# A Nanobody Against a Molybdopterin Converting Factor Subunit: An Annotated Walk-Through

The target is the molybdopterin converting factor small subunit from Actinomycetes, possibly one domain of it.

Target sequence: MTVTVRYFAGARAAAGVDTENRDAATLDELVGQIVGDHGEKLERVLTACSFLVDGTTTRDRSLSLAPGTVVDVLPPFAGG

Starting nanobody, numbered like the target, sequentially along the chain shown: QVQLVESGGGLVQPGGSLRLSCAASGFTLIIEIMGWYRQAPGKQRELVARFAEGYEPIYADSVKGRFTISGDNAKNTVYLQMNSLKPEDTAVYYCNAILSDPDGPDVLFQYWGQGTQVTVSS

Every structure here is a computer model, and every effect on binding is a calculated estimate that no experiment has tested.

## 1. E32→M + P57→S + I58→A + L108→V

In the starting design, E32 in CDR1 rests against target A9. In CDR2, P57 has no steady target contact and I58 covers target R6 and V70. In CDR3, L108 sits on target L74, P75 and F77, while its backbone pairs with that of P76 and A78.

The mutant ranks better and becomes the working design. M32 now lies on target F8, A58 keeps only V70, and V108 gives up L74 but holds P75, F77 and the backbone pairing. A nonpolar methionine probably suits F8 better than a charged glutamate does, though the four substitutions cannot be credited separately.

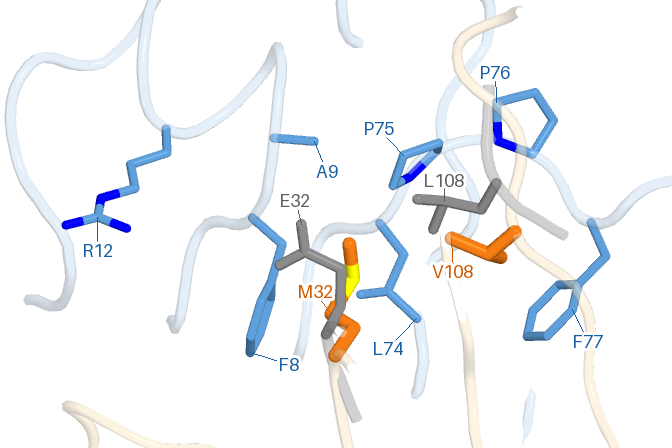
E32→M and L108→V near target F8, P75 and F77, with old side chains gray, new ones orange and target residues blue. In every panel, a dashed line is a polar contact in that particular model; only those that persist from model to model count as bonds in the text.

## 2. I33→M + Q110→M

I33, in CDR1, packs against target F8 and L74. Q110, near the end of CDR3, lies on target F77.

This mutant ranks about level with the working design, which therefore stays as it is. M33 keeps both contacts and adds target D72; M110 remains on F77. One nonpolar side chain replaces another at position 33, so a small effect is unsurprising, but opposing effects from the two substitutions could also cancel.

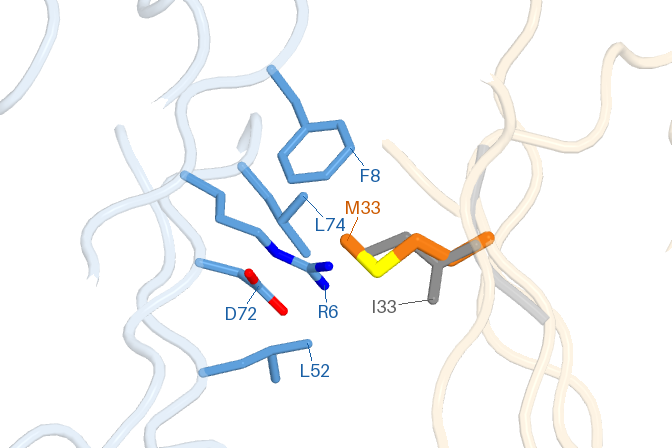
I33→M beside target F8, D72 and L74.

## 3. R50→W + A52→G + Y55→L + A58→V

All four positions are in CDR2. R50 forms a salt bridge with target D72 and touches D54, though it also sits near the like-charged R6. A52 packs on F8, and A58 on V70. Y55 covers R6, F8 and D18, and its side chain hydrogen-bonds to the backbone of Y7.

The combination is computed to be unfavorable, and the working design is kept. W50 retains only D54, G52 makes little contact, and L55 still covers its three neighbors but cannot hydrogen-bond to Y7. Losing those polar links may outweigh the added bulk, including V58, which still meets V70.

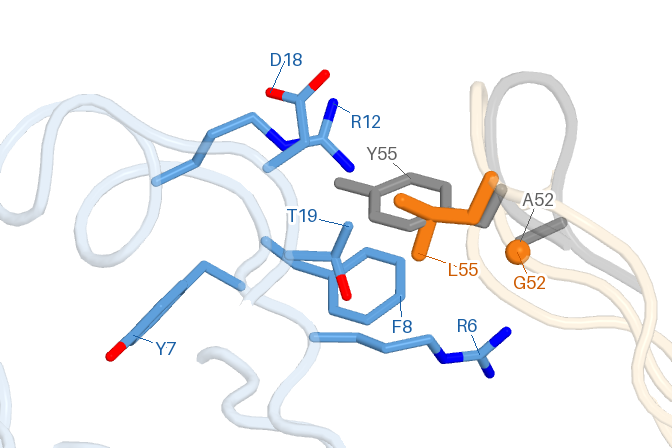
Y55→L and A52→G near target R6, Y7, F8 and D18.

## 4. Y55→L + E56→W + A58→Y + V108→F

Y55 and A58 hold the contacts just described. The backbone of E56 hydrogen-bonds to target R6, and V108 sits on P75 and F77 while its backbone pairs with P76 and A78.

This mutant ranks far worse than the working design and is dropped. The model finds no reliable placement for it, so there are no new contacts to read. Three larger side chains arrive together, and crowding is a reasonable suspicion, but no single substitution can be blamed.

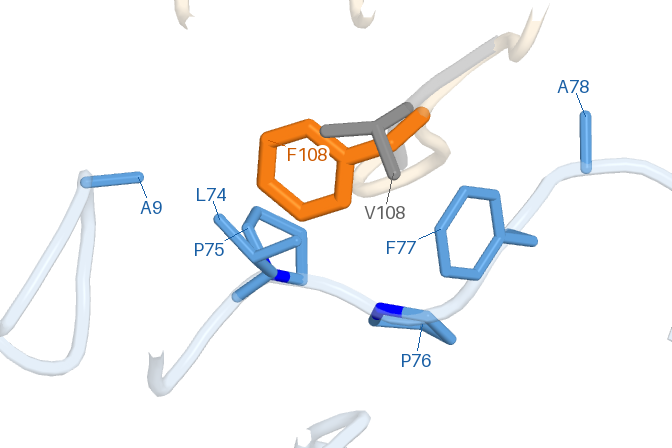
V108→F, laid onto the earlier design's pose, beside target P75, P76 and F77.

## 5. I33→W + Y55→E

I33 again lies on target F8 and L74. Y55 spans R6, F8 and D18 and hydrogen-bonds to the backbone of Y7.

The pair is computed to be highly unfavorable, so the working design stands. Its predicted pose is too uncertain to interpret. One plausible factor is that E55 replaces an aromatic ring with a negative charge near target D18, which is also negative; W33 may contribute through its size.

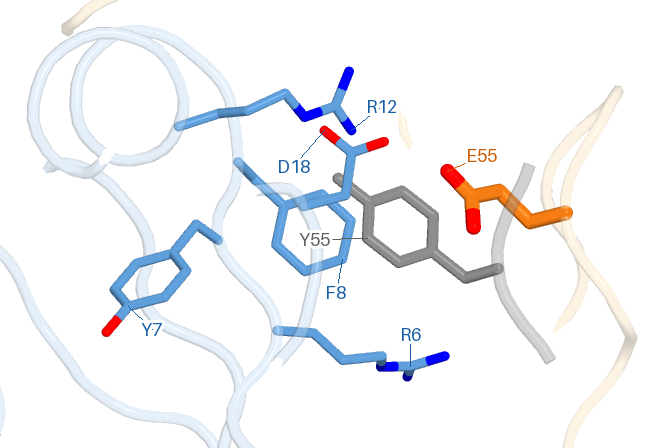
Y55→E near target R6, Y7, F8 and D18.

## 6. A52→G + Q110→E

A52 offers a small methyl group to target F8, and Q110 rests on target F77.

Against the working design, this mutant falls far behind and is not carried forward. Once more the model commits to no clear pose. E110 would put a negative charge beside the aromatic F77, a likely poor match, while G52 removes what little side chain faced F8. Their shares remain unknown.

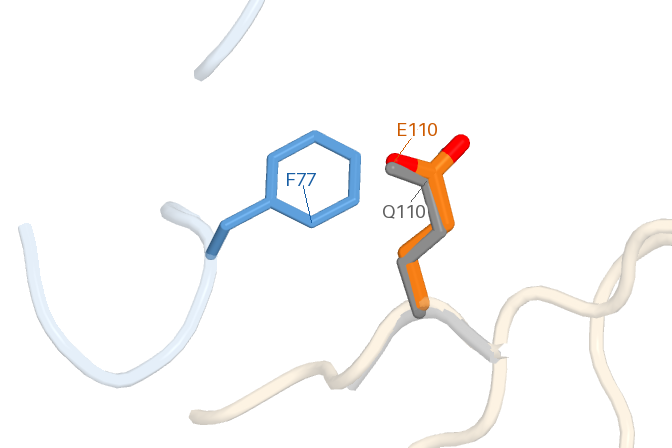
Q110→E, laid onto the earlier design's pose, beside target F77.

## 7. F109→Y + Q110→M

F109 packs on target A78, next to Q110 on F77. Both belong to CDR3.

The mutant ranks better and becomes the new working design. Y109 and M110 keep the same partners as their predecessors. Elsewhere, R50 gains side-chain hydrogen bonds to the backbone of target D54 and V70, I33 reaches D72, and the framework residue Y37 loses its hydrogen bond to the backbone of G55. Nonpolar M110 may suit F77 better than glutamine, but the local contacts do not settle which substitution helps.

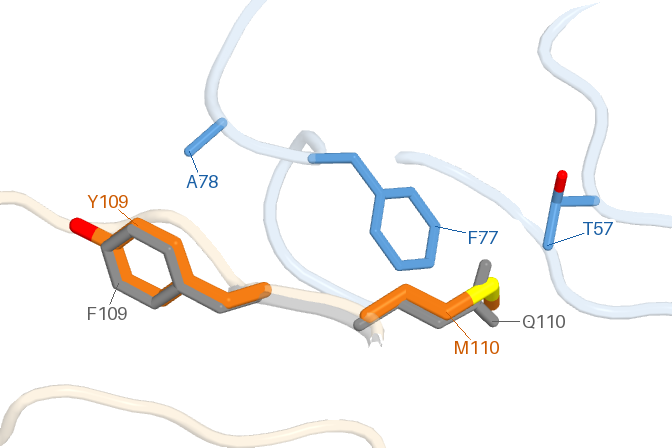
F109→Y and Q110→M beside target F77 and A78.

## 8. A52→L + D106→V

A52 still touches target F8. D106, early in the CDR3 stretch that meets the target, packs against P75.

The result is a much worse rank, and the working design is unchanged. No trustworthy pose emerges. Leucine may be too large for the space alanine fills against F8, but D106→V changes a charged side chain at the same time, so the cause stays open.

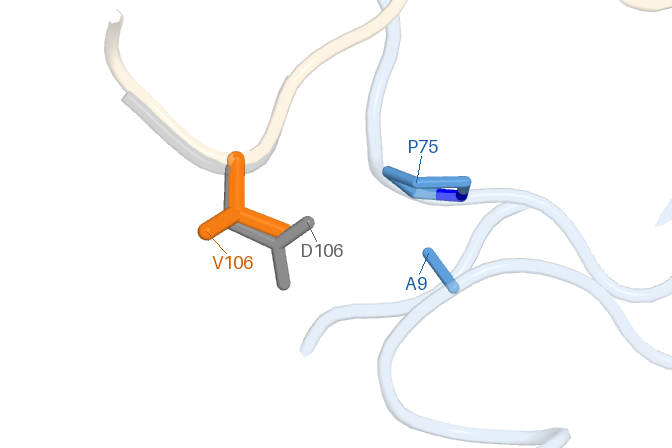
D106→V near target A9 and P75.

## 9. R50→F + Y109→R

R50 is now richly connected: a salt bridge with target D72, hydrogen bonds to the backbone of D54 and V70, and packing on L52 and D54, all with the like-charged R6 nearby. Y109 covers A78.

This mutant is computed to be far less favorable than the working design, which remains. F50 touches only D54 and G55, R109 stays on A78, and the whole pose shifts, with V107 losing P76. Phenylalanine cannot replace arginine's polar contacts, a likely part of the loss.

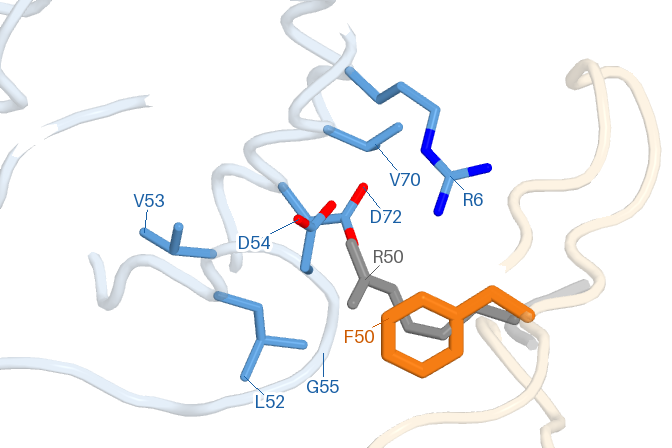
R50→F among target L52, D54, G55 and D72.

## 10. M32→E + A58→I + V108→L + M110→Q

This set restores four starting residues. In the working design, M32 lies on target F8, A58 on V70, V108 on P75 and F77, and M110 on F77.

The mutant ranks worse, so the restored residues are not kept. Yet it gains contacts: E32 forms a salt bridge with target R12, I58 adds R6, and L108 adds L74. Meanwhile, Y37 and L47 lose their packing on G55 and D54. More contacts do not bring a better prediction here, and the contact list does not explain why.

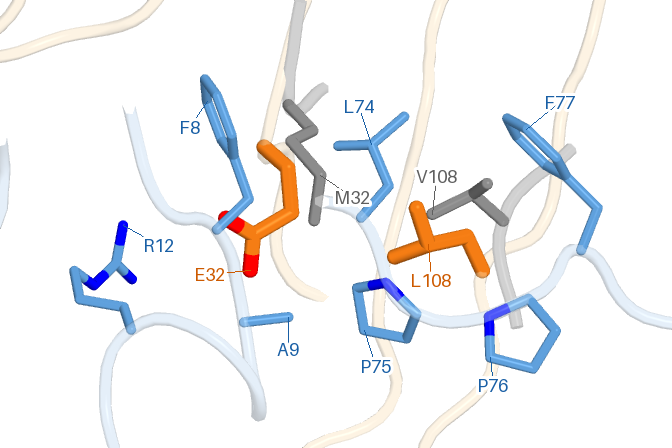
M32→E and V108→L near target F8, R12, L74 and P75.

## 11. Y55→E + S57→T

Y55 keeps its hold on target R6, F8 and D18 and its hydrogen bond to the backbone of Y7. S57 only grazes R6.

The outcome is a far worse rank, and the working design persists. This time the contacts can be read: E55 gains a salt bridge with target R12 and a hydrogen bond to T19, but loses F8 and Y7 and sits close to like-charged D18. That repulsion, with the lost aromatic packing, probably outweighs the new links. T57 has no steady partner.

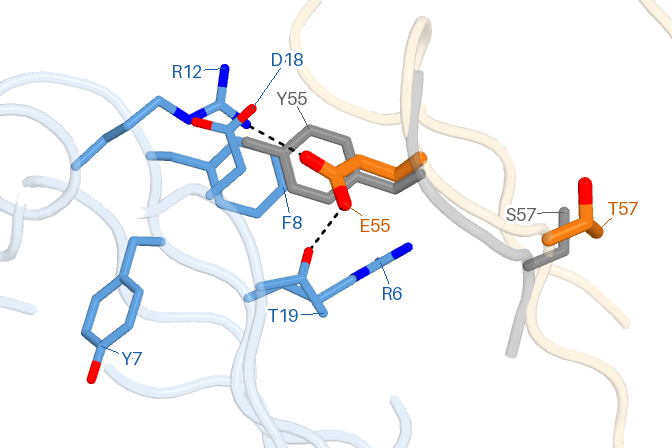
Y55→E and S57→T near target R6, F8, R12 and D18.

## 12. E56→W + V108→W

E56 contributes its backbone hydrogen bond to target R6. V108 packs on P75 and F77 and pairs through its backbone with P76 and A78.

The double mutant is computed to be strongly unfavorable, leaving the working design in place. The model cannot place it with confidence. Tryptophan is much larger than valine, so crowding against the target's P75–A78 loop is a fair guess, though W56 could be equally responsible.

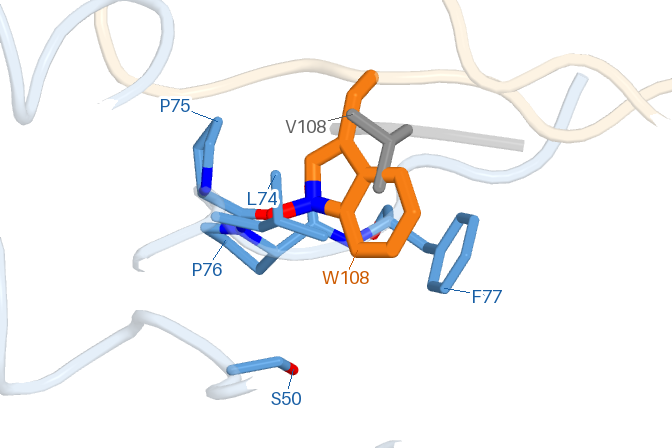
V108→W beside target P75, P76 and F77.

## 13. Y55→F + V107→T

Y55 makes its familiar contacts, and V107 packs on target P76 and A78.

The mutant ranks worse, and the working design holds. F55 keeps R6, F8 and D18 and even adds T19, but without a hydroxyl it cannot hydrogen-bond to the backbone of Y7. T107 touches its neighbors only lightly. Both the missing hydroxyl and the more polar threonine are plausible contributors.

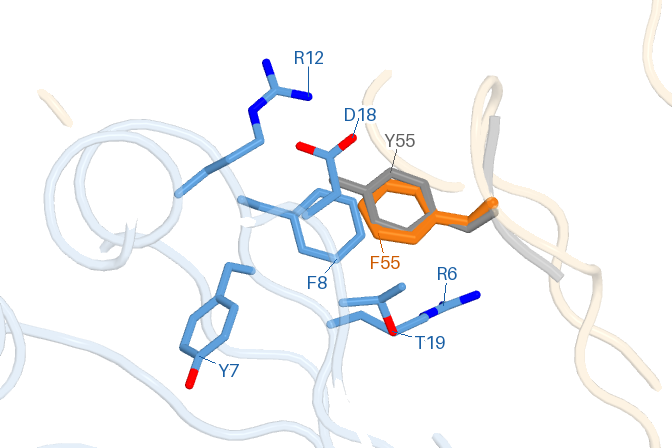
Y55→F near target R6, Y7, F8 and D18.

## 14. V107→E + Y109→P

V107 lies against target P76 and A78, while Y109 covers A78.

Compared with the working design, this mutant ranks far worse and is set aside. Its pose is unresolved. A charged glutamate is a poor match for nonpolar P76 and A78, and proline may also disturb the CDR3 backbone; the two effects cannot be separated.

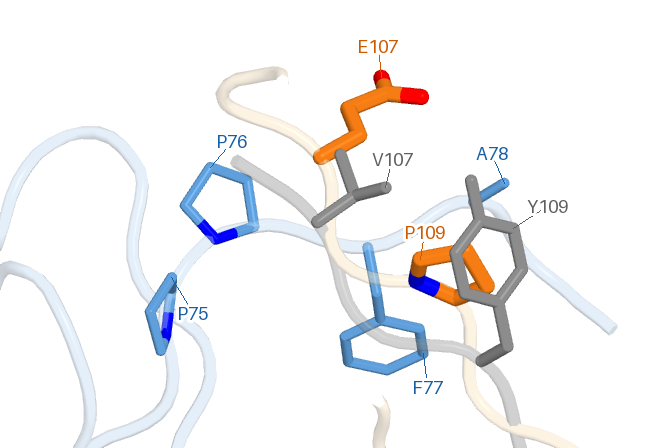
V107→E and Y109→P near target P76 and A78.

## 15. R50→Y + Y109→S

R50 still has its salt bridge with target D72, its backbone-directed hydrogen bonds to D54 and V70, and R6 close by. Y109 packs on A78.

This pair is computed to be unfavorable, so neither substitution is adopted. Y50 keeps a hydrogen bond to D72 and touches D54 and G55, while S109 barely reaches F77 and A78. The small serine probably gives up useful cover at 109, and Y50 only partly replaces arginine's contacts.

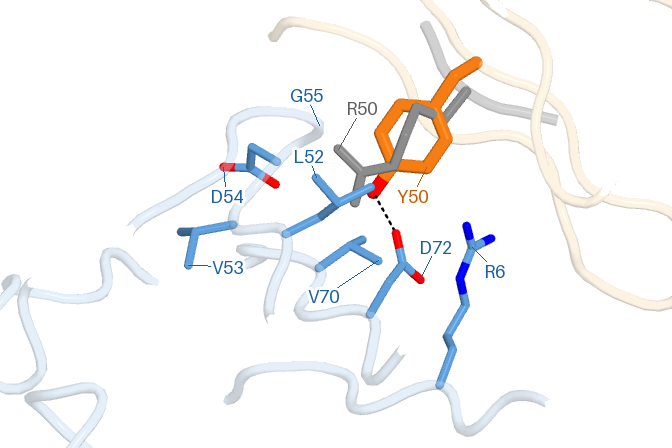
R50→Y among target D54, G55, V70 and D72.

## 16. A52→P + D106→F + V108→L + Y109→Q

A52 touches target F8, D106 touches P75, V108 holds P75 and F77 with its backbone pairing to P76 and A78, and Y109 covers A78.

The mutant ranks far worse, and the working design continues. No dependable pose is available. Rigid proline at 52 and bulky phenylalanine at 106 are both possible causes, but with four changes at once the result isolates neither.

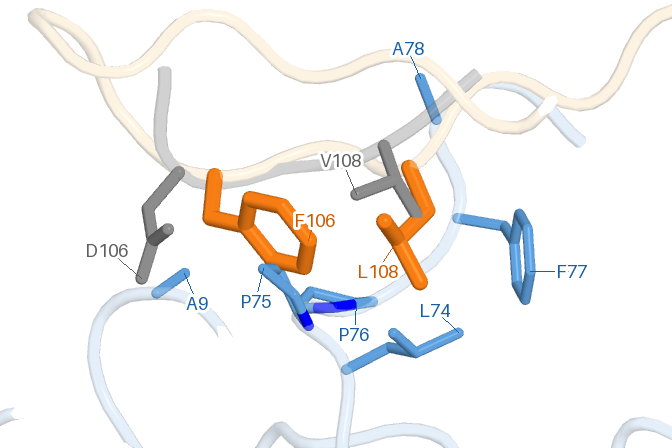
D106→F and V108→L, laid onto the earlier design's pose, near target P75, P76 and F77.

## 17. I33→M + R50→S

I33 packs on target F8 and D72. R50 has the salt bridge, hydrogen bonds and nearby like charge already described.

The mutant ranks better and replaces the working design. M33 keeps F8 and D72. S50 exchanges all of arginine's contacts for one hydrogen bond to target R6, and Y37 regains its hydrogen bond to the backbone of G55. Removing the positive charge near R6 may help, provided the replacement is small and polar, since aromatic residues at 50 appear only in lower-ranked mutants.

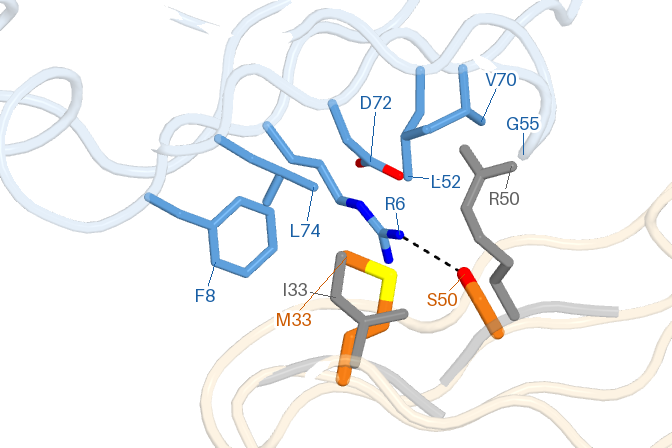
I33→M and R50→S near target R6, F8 and D72.

## The best design

The mutant from section 17 is the overall best. It carries E32→M, I33→M, R50→S, P57→S, I58→A, L108→V, F109→Y and Q110→M, and ranks far better than the start, with moderate confidence in its predicted interface.

Final sequence: QVQLVESGGGLVQPGGSLRLSCAASGFTLIIMMMGWYRQAPGKQRELVASFAEGYESAYADSVKGRFTISGDNAKNTVYLQMNSLKPEDTAVYYCNAILSDPDGPDVVYMYWGQGTQVTVSS

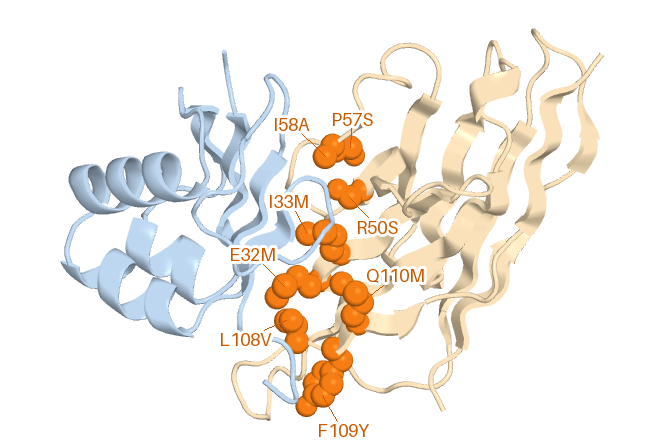
The whole final complex, with the target pale blue, the binder pale orange and the side chains that differ from the start shown as orange spheres.

## What this target wants from a binder

The predictions favor a nonpolar CDR3 edge along the target's P75–A78 loop. Valine at 107 and 108, tyrosine at 109 and methionine at 110 serve there, and mutants with charge at 107, 109 or 110, or with large aromatics at 108, all rank far worse. D106 is best left alone, on limited evidence.

Around target F8, they favor methionine at 32 and 33 and a small alanine at 52. Y55 looks most valuable: its ring covers R6, F8 and D18 while its hydroxyl reaches the backbone of Y7, and every mutant that replaces it ranks lower. Glutamate there is especially doubtful beside D18.

Near target R6 and D72, small, polar serine at 50 is favored over arginine or an aromatic, and alanine at 58 over larger side chains. E56 holds R6 through its backbone, and tryptophan there appears only in mutants that fare badly. Most substitutions were tried in company, so these are leanings to test one at a time, not settled rules.